Designing a Minibinder for Nitrate Reductase 1

An arginine, long and positively charged, sits on a strand amid the hydrophobic side chains of our site. The target is the FAD-binding FR-type domain of nitrate reductase [NADH] 1 from Arabidopsis thaliana, and the binder is a helical protein of 75 residues. Every structure and outcome here is computed, and none has been checked by experiment.

Target sequence: REKIPVRLIEKTSISHDVRKFRFALPSEDQQLGLPVGKHVFVCANINDKLCLRAYTPTSAIDAVGHIDLVVKVYFKDVHPRFPNGGLMSQHLDSLPIGSMIDIKGPLGHIEYK

Starting binder: GKSLLEELFSPPPSISRMYLQDYFQDRIYDIAKNYSEEEMERKIEEILKEAEKESEEAKEFLREYIYTYIDELRQ

The binder's second helix lies over that arginine, target Arg53, while its fourth covers target Phe41, Leu50 and Leu52. Mutations are always in the binder. Each candidate is made from, and compared with, the working design, meaning the best so far.

Q: What happens with Asp22Glu/Tyr65Trp?

A: The candidate is predicted to bind better and becomes the working design. In the second helix, Glu22 keeps aspartate's salt bridge to target Arg53, its contact with Phe82 and its hydrogen bond to the Leu87 backbone, and also reaches Gly86. In the fourth, Trp65 gives up tyrosine's hydrogen bond to target Arg53 but still covers Phe41 and Leu52. Longer reach and a broader ring may both help, though the pose shifts and the credit cannot be divided.

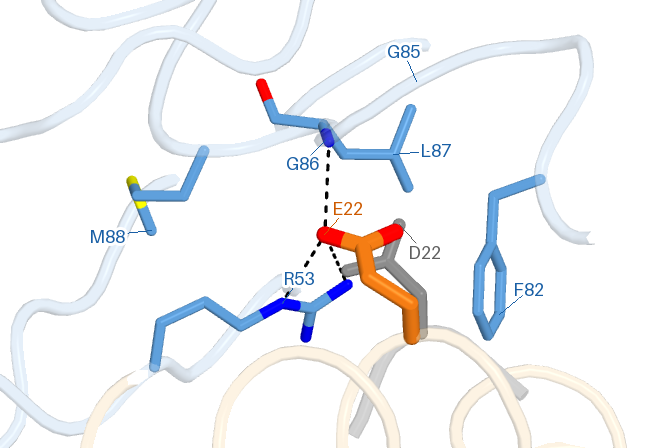
Asp22Glu beside target Arg53, Phe82 and Leu87, with the old side chain gray, the new one orange and target residues blue. These views use one predicted model apiece and draw its polar contacts as dashes; the discussion ignores those that don't recur across predictions.

Q: How does Pro11Leu/Ile15Ala fare?

A: It comes out ahead in the prediction, and both mutations are carried forward. Loop position 11 makes no lasting contact either way, and position 15 only grazes target Tyr74. Binder Leu4 newly meets target Arg81, but the mutated residues' own contacts do not explain the gain.

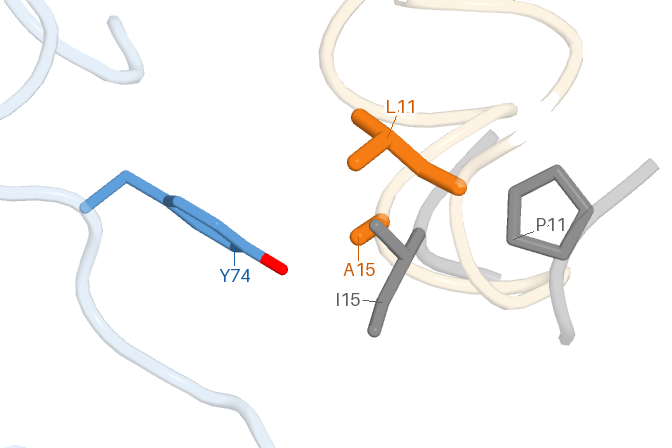
Ile15Ala and Pro11Leu, shown with target Tyr74.

Q: What about Leu4Ala/Glu72Gly?

A: Predicted affinity is lower. Ala4, in the first helix, still touches target Arg81. Gly72, however, loses glutamate's salt bridges to target Lys3 and Lys104, which probably matters more, and glycine also tends to weaken a helix.

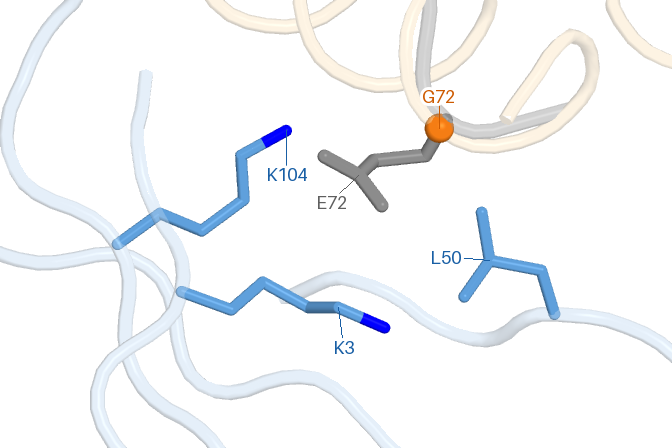
Glu72Gly near target Lys3, Leu50 and Lys104.

Q: Does Lys2Arg/Glu45Gln make a difference?

A: The prediction is essentially unchanged, so the working design stays. Neither position, one in the opening loop and one in the third helix, holds a contact with the target before or after.

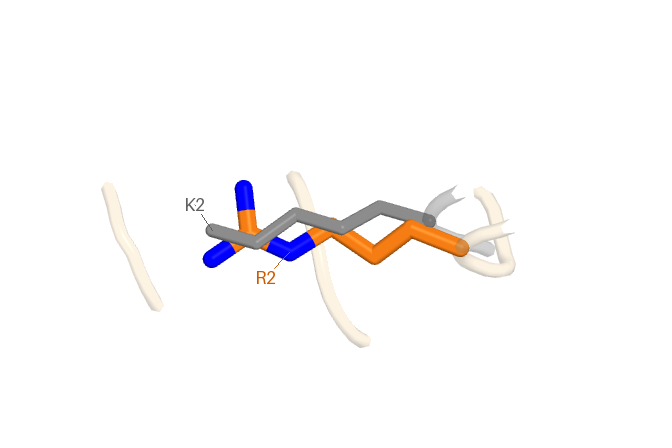
Lys2Arg, with no target residue close enough to draw.

Q: Where does Met18Asp/Glu22Asp land?

A: It underperforms in silico. Met18 rests on target Tyr74, whereas Asp18 also pairs with Arg53 and hydrogen-bonds to Met88 and Ser89. Asp22 loses its own bridge to that arginine, the pose shifts, and binder Gln21 lets go of target Arg53 and Ala54. The relocated salt bridge seems a poor trade for the earlier arrangement.

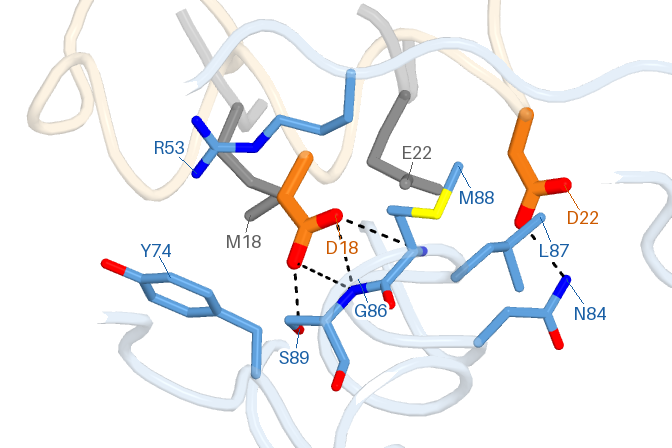
Met18Asp and Glu22Asp among target Arg53, Tyr74, Asn84, Leu87 and Ser89.

Q: What does Leu4Trp/Phe61Met do?

A: The calculation disfavors it. Trp4 lies against target Arg81 just as leucine does. In the fourth helix, Met61 loses the contacts phenylalanine makes with target His39 and Ala54, suggesting that a flexible chain fills this spot less well than a ring.

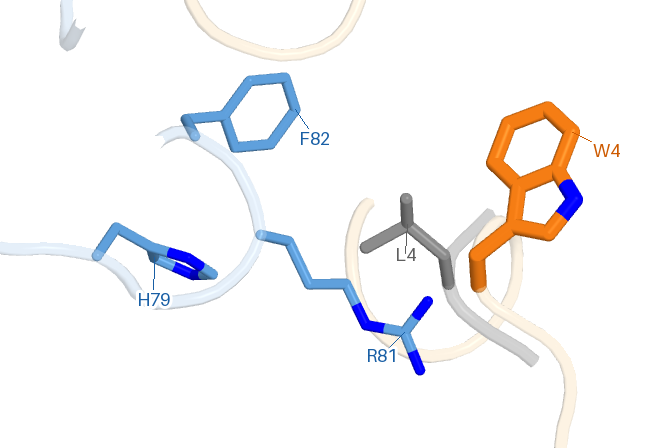
Leu4Trp beside target His79, Arg81 and Phe82.

Q: And Arg17Glu/Trp65Glu?

A: This pair is predicted to bind far worse. Arg17 only brushes target His39, while Glu17, in a shifted pose, reaches Arg53 and hydrogen-bonds to Met88 and Ser89. Glu65 still touches target Phe41 but loses Leu52 and its backbone hydrogen bond. Putting a charge on that hydrophobic patch is a likely cost.

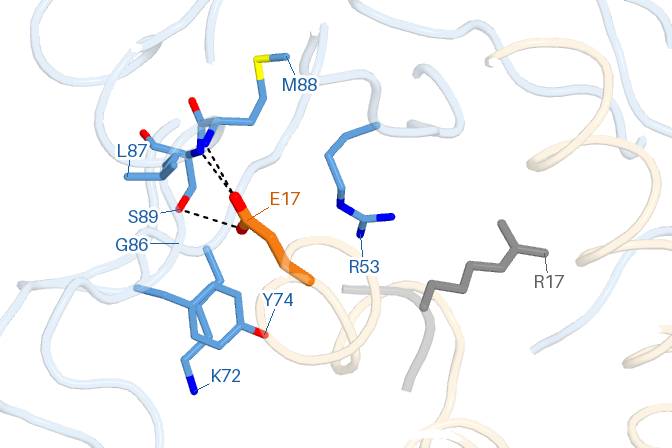
Arg17Glu near target Arg53, Tyr74, Met88 and Ser89, with the old binder laid onto the new pose.

Q: What comes of Trp65Asp/Leu73Ala?

A: It falls far behind in the prediction. Asp65 hardly reaches target Phe41 and loses Leu52, and Ala73 nearly gives up leucine's contact with target Leu50. Both mutations strip hydrophobic surface from the fourth helix, which plausibly loosens its hold.

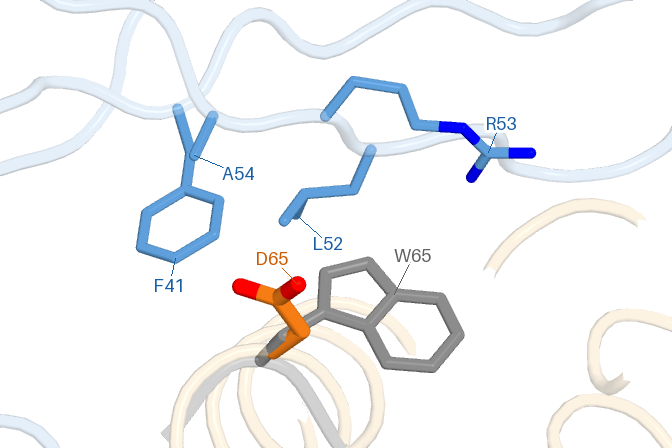
Trp65Asp facing target Phe41, Leu52, Arg53 and Ala54.

Q: How about Ser14Tyr/Glu22Gly?

A: Predicted affinity is much lower. Ser14 only skims target Tyr74, but Glu22 ties together Arg53 and the loop around Gly86, and glycine has no side chain for that job. The candidate cannot be placed reliably, so any part played by the bulky tyrosine is unknown.

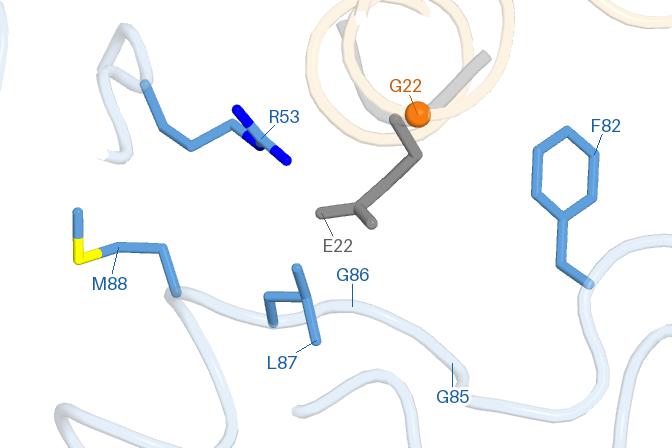
Glu22Gly near target Arg53, Phe82 and Leu87, with the variant laid onto the earlier design's pose.

Q: What is the effect of Tyr19Met/Leu73Val?

A: The candidate is predicted to bind worse. In the second helix, Tyr19 sits among target Tyr74, His79 and Phe82, and methionine loses the histidine. Val73 still meets target Leu50. An aromatic ring may suit that cluster of rings better, though the smaller valine could contribute.

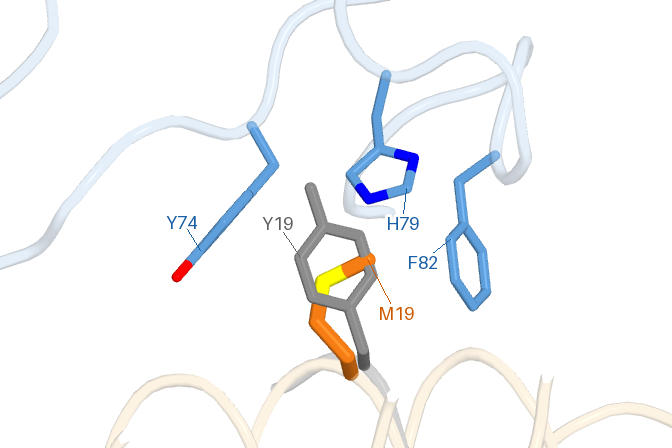
Tyr19Met among target Tyr74, His79 and Phe82.

Q: How does the calculation treat Gln25Arg/Phe61Leu?

A: It is strongly disfavored. Gln25 lies on target Cys51 and hydrogen-bonds to Arg53, whereas Arg25 makes only glancing contacts, and binder Glu22 loses its salt bridge. Leu61 scarcely reaches target His39. A positive charge beside the target's arginine may disrupt the polar network, on top of the lost ring.

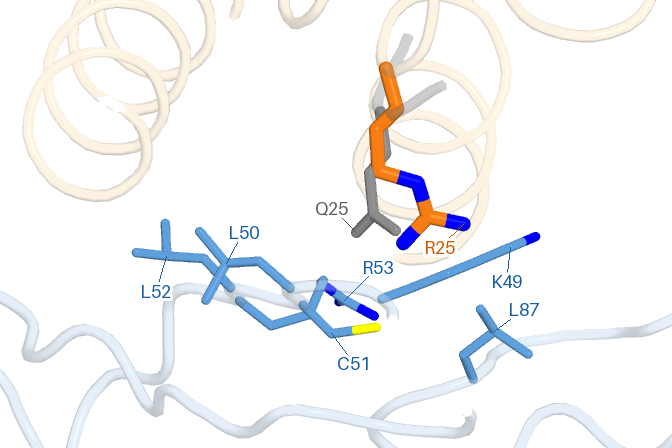
Gln25Arg beside target Lys49, Cys51, Arg53 and Leu87.

Q: What follows from Glu22Asp/Trp65Tyr?

A: It underperforms badly in silico. Asp22 keeps the bonds to target Arg53 and the Leu87 backbone but no longer nestles against Phe82 and Gly86. Tyr65 regains its hydrogen bond to that arginine. Since this undoes the first candidate's mutations, it supports their value as a pair, perhaps through closer packing.

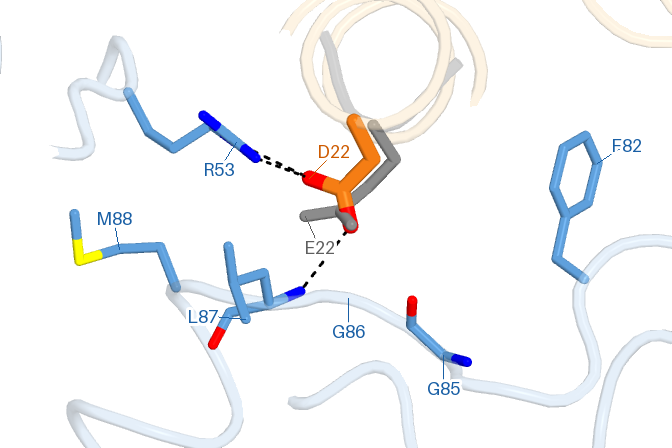
Glu22Asp beside target Arg53, Phe82, Gly86 and Leu87.

Q: Where does Met18Gln/Tyr29Phe leave us?

A: Predicted affinity is about level, and neither mutation is kept. Gln18 retains target Tyr74, adding contact with Tyr55 and a hydrogen bond to the Ala54 backbone. Phe29 rests on target Lys49 as tyrosine does, so the hydroxyl appears dispensable.

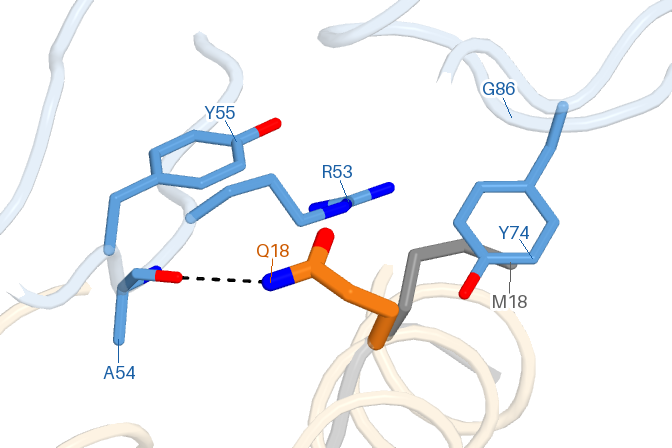
Met18Gln near target Ala54, Tyr55 and Tyr74.

Q: What about Glu64Leu/Thr68Trp?

A: It comes out behind in the prediction. Both fourth-helix residues newly reach target Leu107, but Leu64 forfeits a hydrogen bond to His39, and Trp68 loses one to Arg1 along with the contact with Leu52. The added bulk apparently fails to replace those interactions.

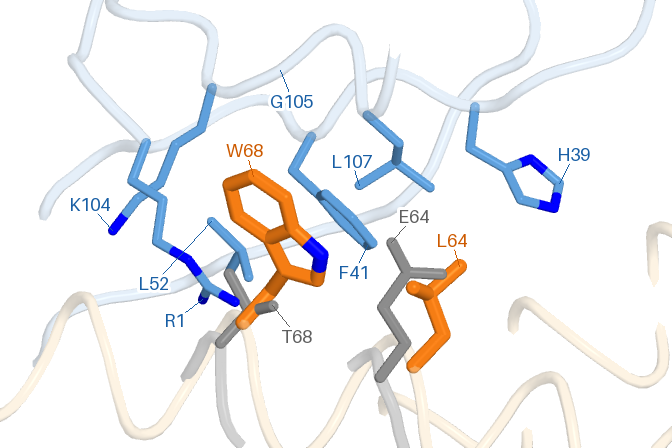
Thr68Trp and Glu64Leu among target Arg1, His39, Phe41, Leu52 and Leu107.

Q: How does Arg17Asn/Gln21Ile turn out?

A: Predicted affinity drops sharply. Position 17 has only a faint contact with target His39 to lose. Ile21 still lies against target Arg53 but cannot make glutamine's hydrogen bond to the Ala54 backbone, which may help position the second helix.

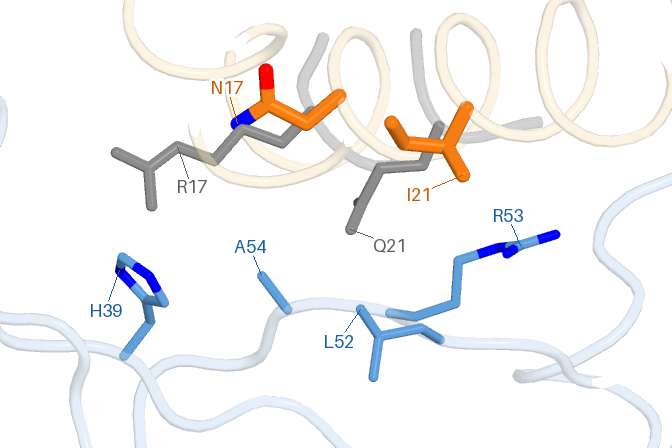
Gln21Ile and Arg17Asn near target His39, Arg53 and Ala54.

Q: What happens with Asp26Asn/Leu73Ile?

A: The calculation finds little difference, and the working design stays. Asn26 replaces a salt bridge to target Lys49 with a hydrogen bond, and Ile73 touches target Leu50 more lightly than leucine. A neutral polar partner seems enough for this lysine.

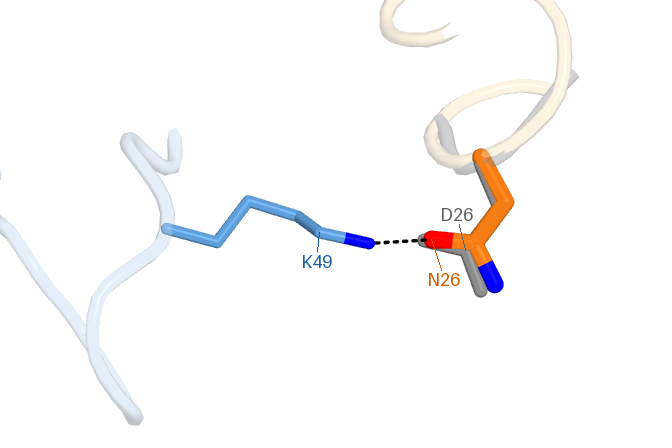
Asp26Asn beside target Lys49.

Q: And Leu4Glu/Thr68Tyr?

A: This candidate is disfavored by the calculation. Glu4 touches target Arg81 without forming a salt bridge. Tyr68 hydrogen-bonds to the backbone of target Gly105 and Leu107 but, like tryptophan, loses Arg1 and Leu52. Compact threonine may fit better, although neither ring is tested alone.

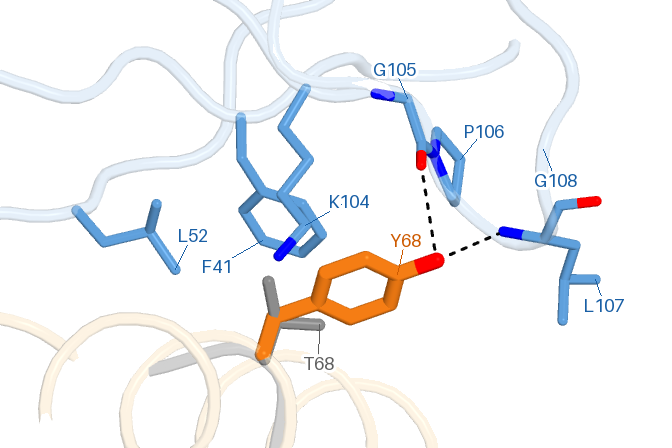
Thr68Tyr among target Phe41, Leu52, Lys104, Gly105 and Leu107.

Q: What does Glu22Gln/Tyr69Ala bring?

A: It is predicted to bind much worse. Uncharged Gln22 leaves target Arg53 for Tyr55, Val70 and Lys72. Ala69 loses tyrosine's packing on target Leu50 and Leu52 and its hydrogen bond to the Leu50 backbone. The binder adopts a different pose, probably because each main helix loses an anchor.

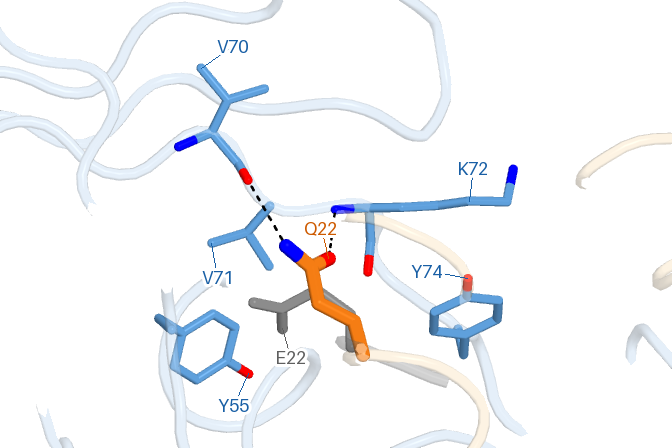
Glu22Gln near target Tyr55, Val70 and Lys72, with the old binder laid onto the new pose.

The best design overall carries Pro11Leu/Ile15Ala/Asp22Glu/Tyr65Trp. It is predicted to bind far better than the starting binder, with a confidently modelled interface.

Final binder: GKSLLEELFSLPPSASRMYLQEYFQDRIYDIAKNYSEEEMERKIEEILKEAEKESEEAKEFLREWIYTYIDELRQ

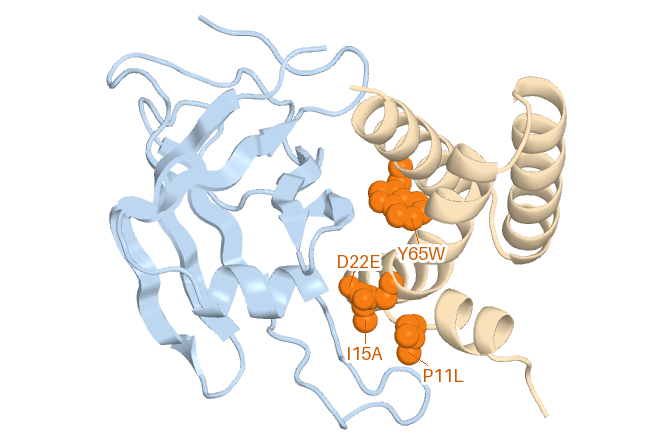
The final complex, with the target pale blue, the binder pale orange and side chains that differ from the start as orange spheres.

What, then, does this target want? Because the mutations come in pairs, each preference is an inference. On the binder's second helix, the predictions favor glutamate at 22, pairing with target Arg53 and reaching the loop beyond it. They also favor hydrogen-bonding glutamines at 21 and 25, and an aromatic ring at 19 among target Tyr74, His79 and Phe82.

On the fourth helix, they favor aromatic residues at 61, 65 and 69, with tryptophan at 65 covering target Phe41 and Leu52. Glutamate at 64 and threonine at 68 supply hydrogen bonds, glutamate at 72 pairs with target Lys3 and Lys104, and leucine or isoleucine at 73 faces target Leu50.

Conservative changes at binder positions 18, 26 and 29 appear tolerated. The predictions discourage shortening or neutralizing Glu22, placing an acid at 65 or an arginine at 25, and putting a large ring at 68.